Scientist: The target is an N-acetyltransferase from Lentzea, possibly just one domain of it.

Target sequence: MGFMRITNNEAESRYEAHEDDELVGFLDYRRVGESVLLVHTESLREGRGIGSKLAEFALHDLENDKVTVTCPFVKRYLEKHPDPRVTVR

Starting minibinder: QQQQAAAAAESEEARRRRRENLRRYAERFWQRQRRYYERRAAAGDASERELRLEFIDAALEEFARAGINLTEEEMIDLIEYLLERFYELMRRYQ

Backbone model:
């Protein structure tokens, strides 16, 4: 089982999850003024909780930013892990 | 008390008119973009995600160029409106 690393790829405006050197998921975002809009989550491997780990990492990484969520996956994540500072649209 | 209520009603009406004007602005932008995205979807050379991200970027560039003093909340509202139109189009090519 490979080690999962999550990074913020600012050049591509997405959080990336890698196992070893293989991309296994990503979370796309866009900056709108001083807010960060979470747009799309994709897991390239089933049953590994990659999307949840991406959402958890991104929300922590963005704790000092205004965050708006339009991504359906992150909306469902927040239903199970409420975060009152995040605007869900 | 009547003066405060009347001022509140006028302010609410002004906010409603602004929202309506902004949605008409967004709709005009969408109509200019629609054929391009129809061609891209029909060509099948890019994923829906790639086209969606390109469209969001195009909208943000338009907002910056148009010289309209949009708030962050207004920009996000317009992006959501535009994405609804975009998703309606993309569903025809699935």
């Amino acid at each position: 089982m490979g080690f999962m690393r999550i990074t913020n790829n600012e050049a591509e405006s997405r959080y990336e999850a890698h196992e070893d050197d293989e991309l296994v998921g990503f979370l796309d975002y866009r900056r709108v003024g001083e807010s960060v809009l979470l747009v799309h989550t994709e897991s390239l491997r089933e049953g590994r909780g990659i999307g949840s780990k991406l959402a958890e990492f991104a929300l922590h990484d963005l704790e000092n930013d205004k965050v708006t969520v339009t991504c359906p996956f992150v909306k469902r994540y927040l239903e199970k892990h409420p975060d009152p500072r995040v605007t869900v649209r | 008390q009547q003066q405060q209520a009347a001022a509140a009603a006028e302010s609410e009406e002004a906010r409603r008119r602004r929202r309506e004007n902004l949605r008409r602005y967004a709709e005009r932008f969408w109509q200019r973009q629609r054929r391009y995205y129809e061609r891209r979807a029909a060509a099948g050379d890019a994923s829906e995600r790639e086209l969606r991200l390109e469209f969001i970027d195009a909208a943000l560039e338009e907002f910056a160029r148009a010289g309209i003093n949009l708030t962050e909340e207004e920009m996000i509202d317009l992006i959501e409106y535009l994405l609804e139109r975009f998703y309606e189009l993309m569903r025809r090519y699935q």

All structures and binding effects here are computed and would need experiments to confirm them.

Is threonine in place of the binder's Asp77 favourable or unfavourable for binding?

Colleague: Neither; it is predicted to be neutral. Asp77, on helix 3, forms a salt bridge with the target's Arg89. Threonine hydrogen-bonds to that arginine instead, which may compensate. The starting design remains the running best.

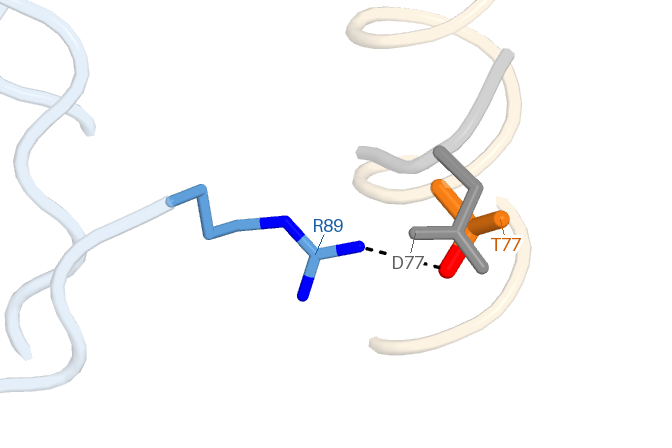
Threonine in place of Asp77 near Arg89, with the old side chain gray, the new one orange and target residues blue. In every panel, a dashed line is a polar contact in that particular model; the discussion ignores those that don't recur across predictions.

Scientist: Does lysine in place of Glu80 make a better or worse binder?

Colleague: A better one, by prediction, and it becomes the running best. On helix 3, Glu80 forms a salt bridge with the target's Arg89. Lysine still rests against Arg89 and hydrogen-bonds to its backbone, despite the target's like-charged Lys75 nearby. Elsewhere, the binder's Arg49 and Tyr87 gain polar contacts while its Arg52 and Leu53 lose contacts, so the benefit may not be local.

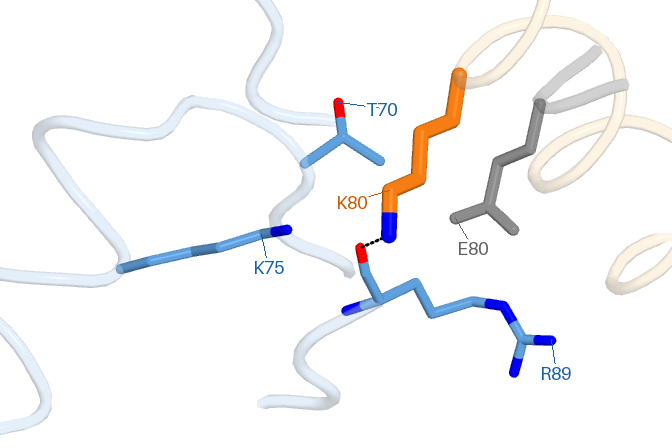
Lysine in place of Glu80, with the target's Thr70, Lys75 and Arg89.

Scientist: Does isoleucine in place of Arg52 improve binding, or is it a liability?

Colleague: It improves predicted binding, so the running best now carries Ile52 and Lys80. Arg52, on helix 2, pairs with the target's Asp28 and lies against His40, whereas isoleucine only grazes Val39 and His40. The binder's Arg49 loses its contacts with the target's Glu12 but settles against His40, while Leu53 meets the target's Asp28 and Ile56 its Val39. A compact hydrophobic residue may let these neighbours seat better.

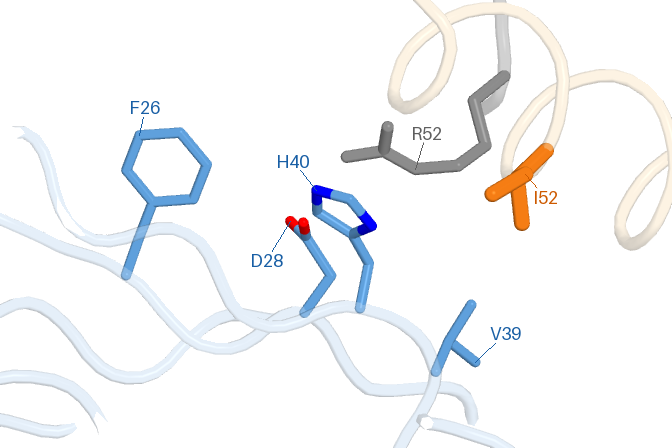
Isoleucine in place of Arg52, with the target's Phe26, Asp28, Val39 and His40.

Scientist: Would you keep or drop a candidate with serine in place of Asp77?

Colleague: Either way; predicted binding doesn't shift, and Asp77 stays. Serine gives up the salt bridge to the target's Arg89 and makes no lasting contact. Taken with threonine, this suggests the bridge is dispensable.

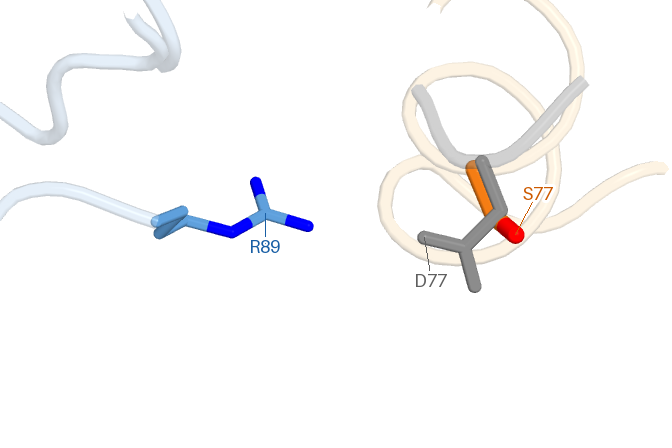
Serine in place of Asp77, with the target's Arg89.

Scientist: What does aspartate in place of Lys80 do to the strength of the complex?

Colleague: Nothing notable in the prediction, so lysine stays. In the running best, Lys80 only brushes the target's Thr68, Thr70 and Arg89; aspartate sits against Arg89. Since reversing the charge is tolerated, positive charge alone is unlikely to explain lysine's earlier gain.

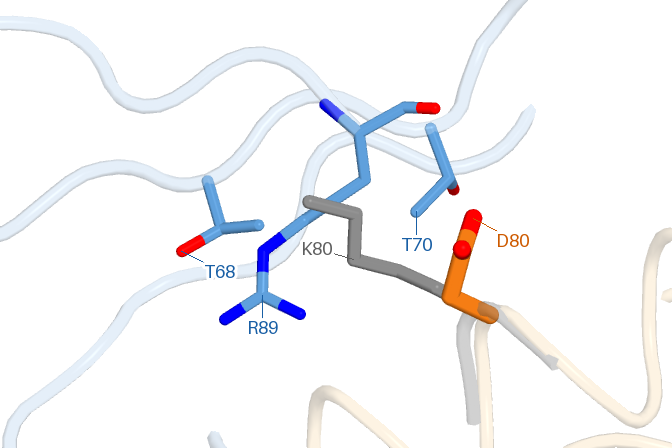
Aspartate in place of Lys80, with the target's Thr68, Thr70 and Arg89.

Scientist: I'm tempted to drop glutamate in place of Ile52. Would I miss a better binder?

Colleague: No, drop it; predicted binding declines sharply. Glutamate rests on the target's Val39, but the binder's Arg49 and Ile79 lose their packing against the target's Asp28 and Leu37, respectively, despite gains elsewhere. A negative charge is plausibly costly beside hydrophobic Val39 and near acidic Asp28.

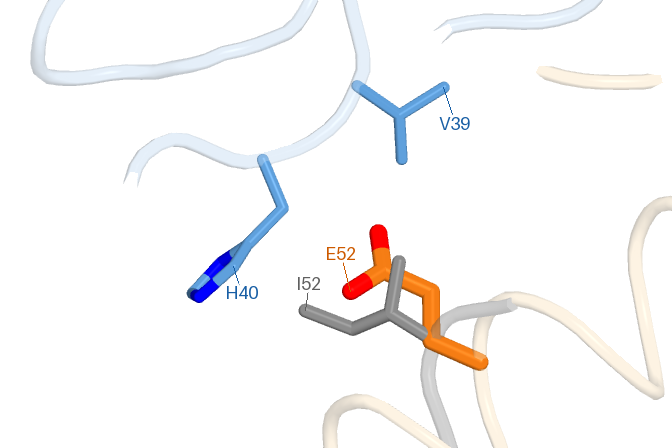
Glutamate in place of Ile52, with the target's Val39 and His40.

Scientist: Is isoleucine in place of Asp57 favourable or unfavourable?

Colleague: Strongly unfavourable, as modelled. Asp57, on helix 2, forms a salt bridge with the target's Arg30, while isoleucine finds no steady partner. The cost could come from losing the bridge or from putting a hydrophobic group at a polar site; this candidate cannot separate the two.

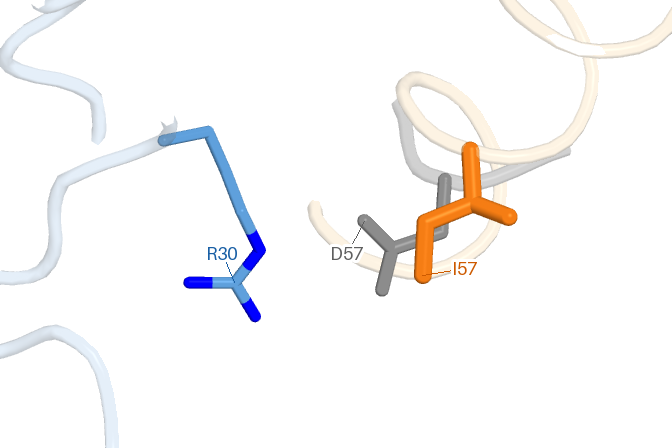
Isoleucine in place of Asp57, with the target's Arg30.

Scientist: Is the binder better or worse with serine in place of Glu72?

Colleague: Neither; it is expected to stay comparable, and Glu72 remains. From helix 3, glutamate lies against the target's loop at Gly33 and Glu34, close to the latter's like charge, and hydrogen-bonds to Ser35 and the Glu34 backbone. Serine retains only the backbone bond. Less repulsion and a new salt bridge from the binder's Glu73 to the target's Lys66 may offset the losses.

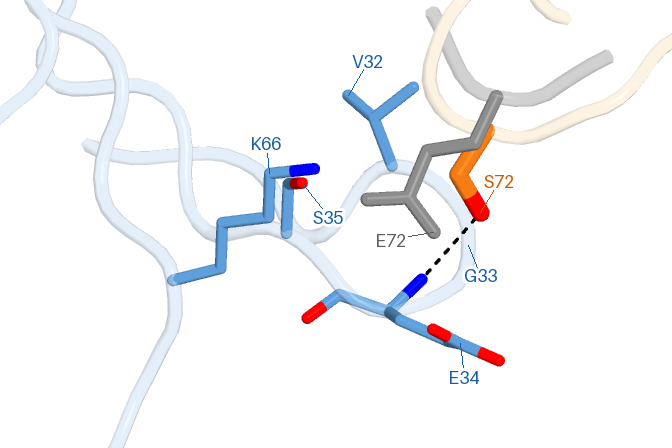
Serine in place of Glu72, with the target's Val32, Gly33, Glu34, Ser35 and Lys66.

Scientist: Is lysine in place of Arg85 an improvement or a liability?

Colleague: Neither; it is computed to be neutral and isn't carried forward. At this helix 3 position, neither residue holds a contact with the target, and the charge is preserved.

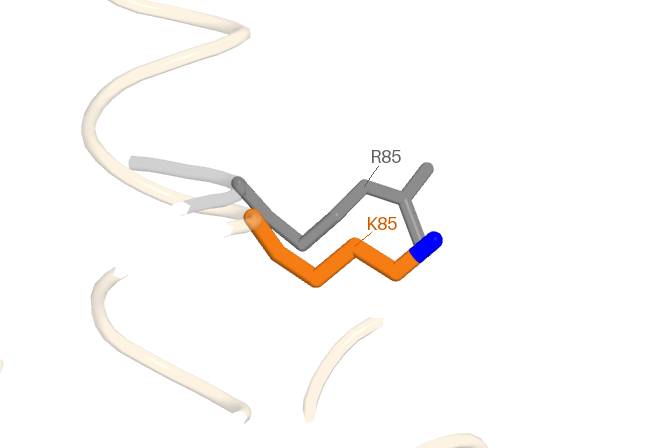
Lysine in place of Arg85, with no target residue close enough to draw.

Scientist: Would you keep or drop methionine in place of Leu60?

Colleague: Either would do; predicted binding holds level, so leucine stays. Leu60, on helix 2, covers the target's Val32. Methionine does so too and also reaches Arg30, without evident benefit. Hydrophobic cover for Val32 seems sufficient.

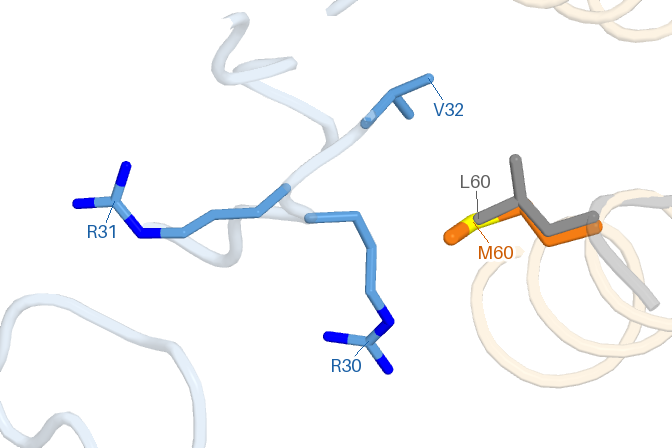
Methionine in place of Leu60, with the target's Arg30, Arg31 and Val32.

Scientist: How does tyrosine in place of Arg49 affect the strength of the complex?

Colleague: It is predicted to weaken it greatly. Arg49, on helix 2, lies against the target's Phe26, Asp28 and His40 and forms a salt bridge with Asp28, despite the target's Arg14 nearby. Tyrosine keeps the packing on Phe26 and His40 but loses Asp28, suggesting that packing alone is not enough.

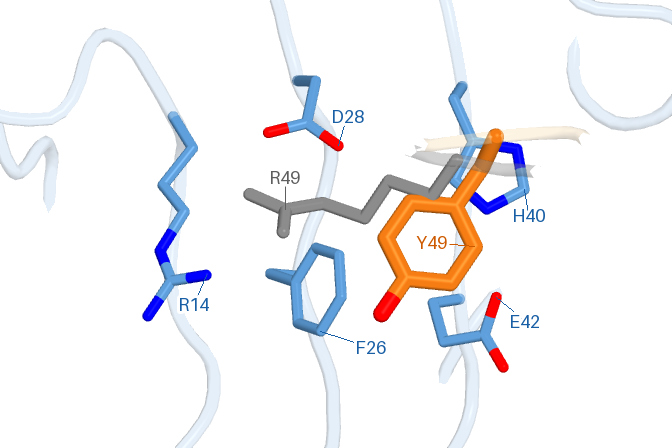
Tyrosine in place of Arg49, with the target's Arg14, Phe26, Asp28, His40 and Glu42.

Scientist: If I drop glutamine in place of Asp57, am I missing a better binder?

Colleague: No, it is expected to bind about the same, and Asp57 stays. Like isoleucine, glutamine loses the salt bridge to the target's Arg30 and has no steady contact. The lost bridge therefore cannot by itself explain isoleucine's penalty; the position more likely needs a polar side chain.

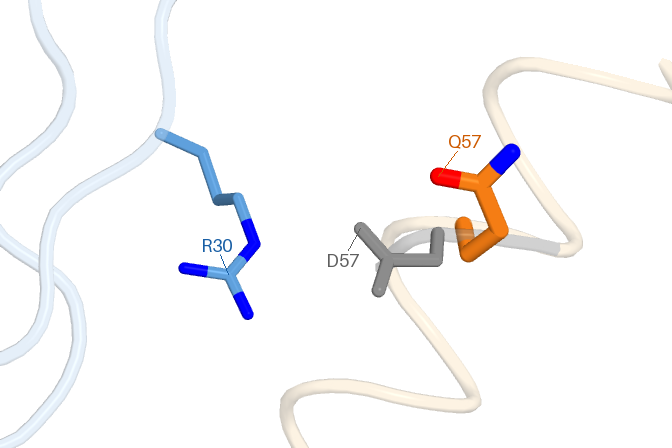
Glutamine in place of Asp57, with the target's Arg30.

Scientist: Is glutamate in place of Arg49 favourable or unfavourable?

Colleague: Very unfavourable in the prediction. Glutamate still touches the target's His40, but loses Phe26 and the Asp28 salt bridge. It also brings negative charge close to the target's Glu42, probably adding repulsion.

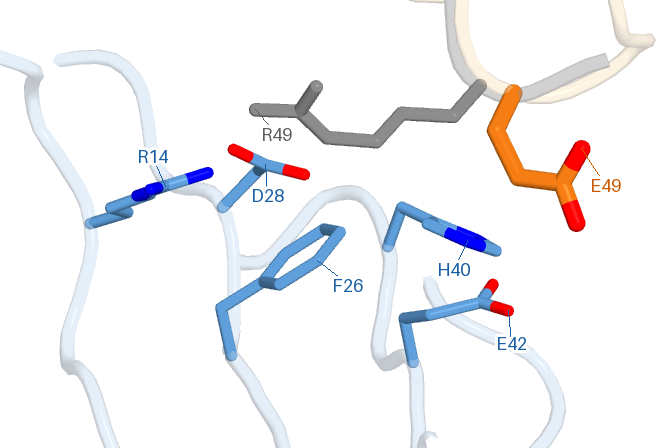
Glutamate in place of Arg49, with the target's Arg14, Phe26, Asp28, His40 and Glu42.

Scientist: Does lysine in place of Arg49 give a better or worse binder?

Colleague: A much worse one, as computed. Lysine preserves the charge, yet contacts only the target's His40. All three replacements lose Asp28, suggesting that arginine's reach and flat guanidinium group let it pair with that acid while lying against the neighbouring rings.

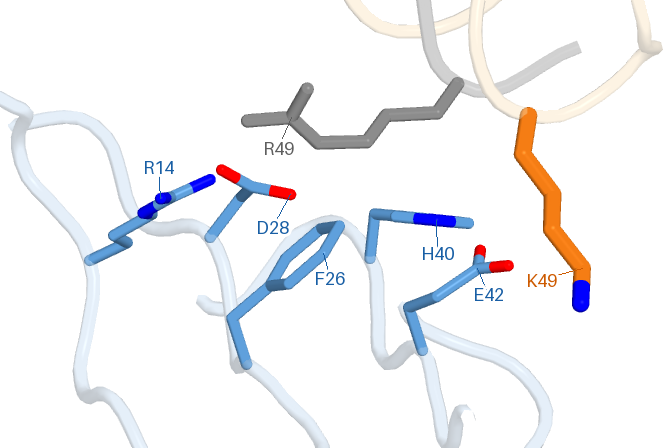
Lysine in place of Arg49, with the target's Arg14, Phe26, Asp28, His40 and Glu42.

Scientist: Does alanine in place of Ile76 help binding, or is it a liability?

Colleague: It's a predicted liability. Ile76, on helix 3, nestles against the target's Thr68 and Arg89. Alanine reaches only Thr68, so the missing hydrophobic bulk probably leaves this patch underfilled.

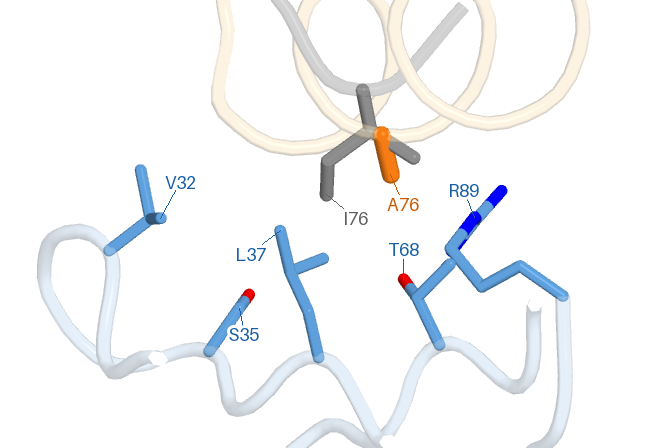
Alanine in place of Ile76, with the target's Val32, Ser35, Leu37, Thr68 and Arg89.

Scientist: Would you keep or drop isoleucine in place of Met75?

Colleague: Either way; modelled binding is similar, and Met75 stays. Both residues reach from helix 3 to the target's Val32, which seems to accept either hydrophobic shape. The binder's Arg49 loses its packing against the target's Asp28, at no apparent cost here.

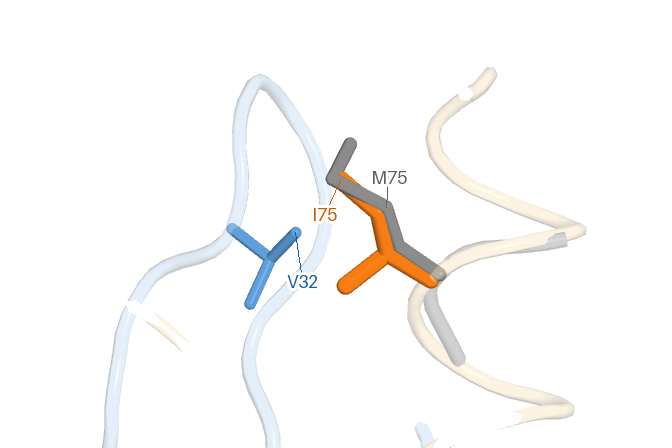
Isoleucine in place of Met75, with the target's Val32.

Scientist: What does phenylalanine in place of Ile52 do to the complex?

Colleague: It weakens it, by prediction. The ring presses on the target's Val39 and His40, which isoleucine only grazes. The binder's Ile76 gains contact with the target's Leu37, but its Arg49, Glu72 and Ile79 lose packing against Asp28, Glu34 and Leu37, respectively. The extra bulk may shift how both helices sit.

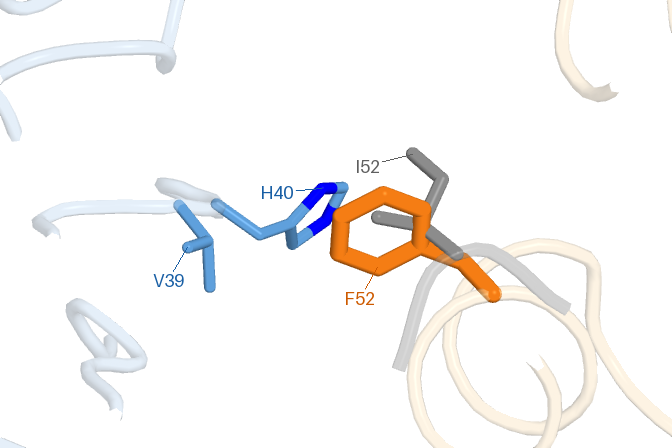
Phenylalanine in place of Ile52, with the target's Val39 and His40.

Scientist: Which design is best overall?

Colleague: The one with lysine in place of Glu80 and isoleucine in place of Arg52. It is predicted to bind far better than the start, with a confidently modelled interface.

Final sequence: QQQQAAAAAESEEARRRRRENLRRYAERFWQRQRRYYERRAAAGDASERELILEFIDAALEEFARAGINLTEEEMIDLIKYLLERFYELMRRYQ

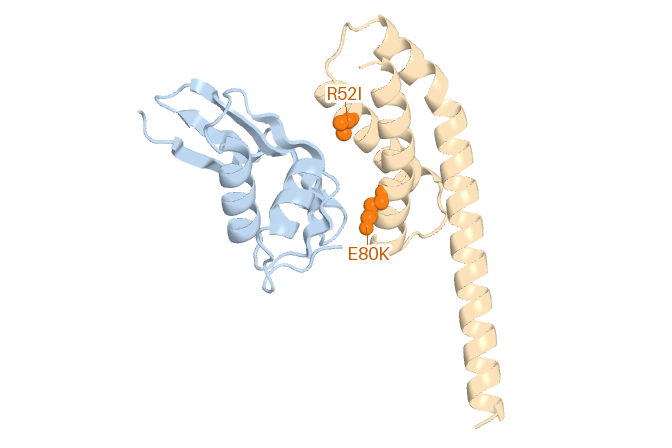
The final complex, with the target pale blue, the binder pale orange and the changed side chains as orange spheres.

Scientist: What does this target want from a binder?

Colleague: The predictions favour helices 2 and 3 lying across its strands. On helix 2, they favour arginine at 49 for the target's Asp28, Phe26 and His40, a compact hydrophobic residue at 52, and a polar one at 57, facing Arg30. On helix 3, position 76 wants isoleucine's bulk against the target's Thr68 and Arg89. Binder positions 60 and 75 cover the target's Val32 and accept either hydrophobic residue tried.

Lysine or aspartate serves at 80, and positions 72, 77 and 85 tolerate the polar changes tried. The predictions argue against replacing Arg49, even with lysine, putting charge or a large ring at 52, making 57 hydrophobic, or trimming 76 to alanine.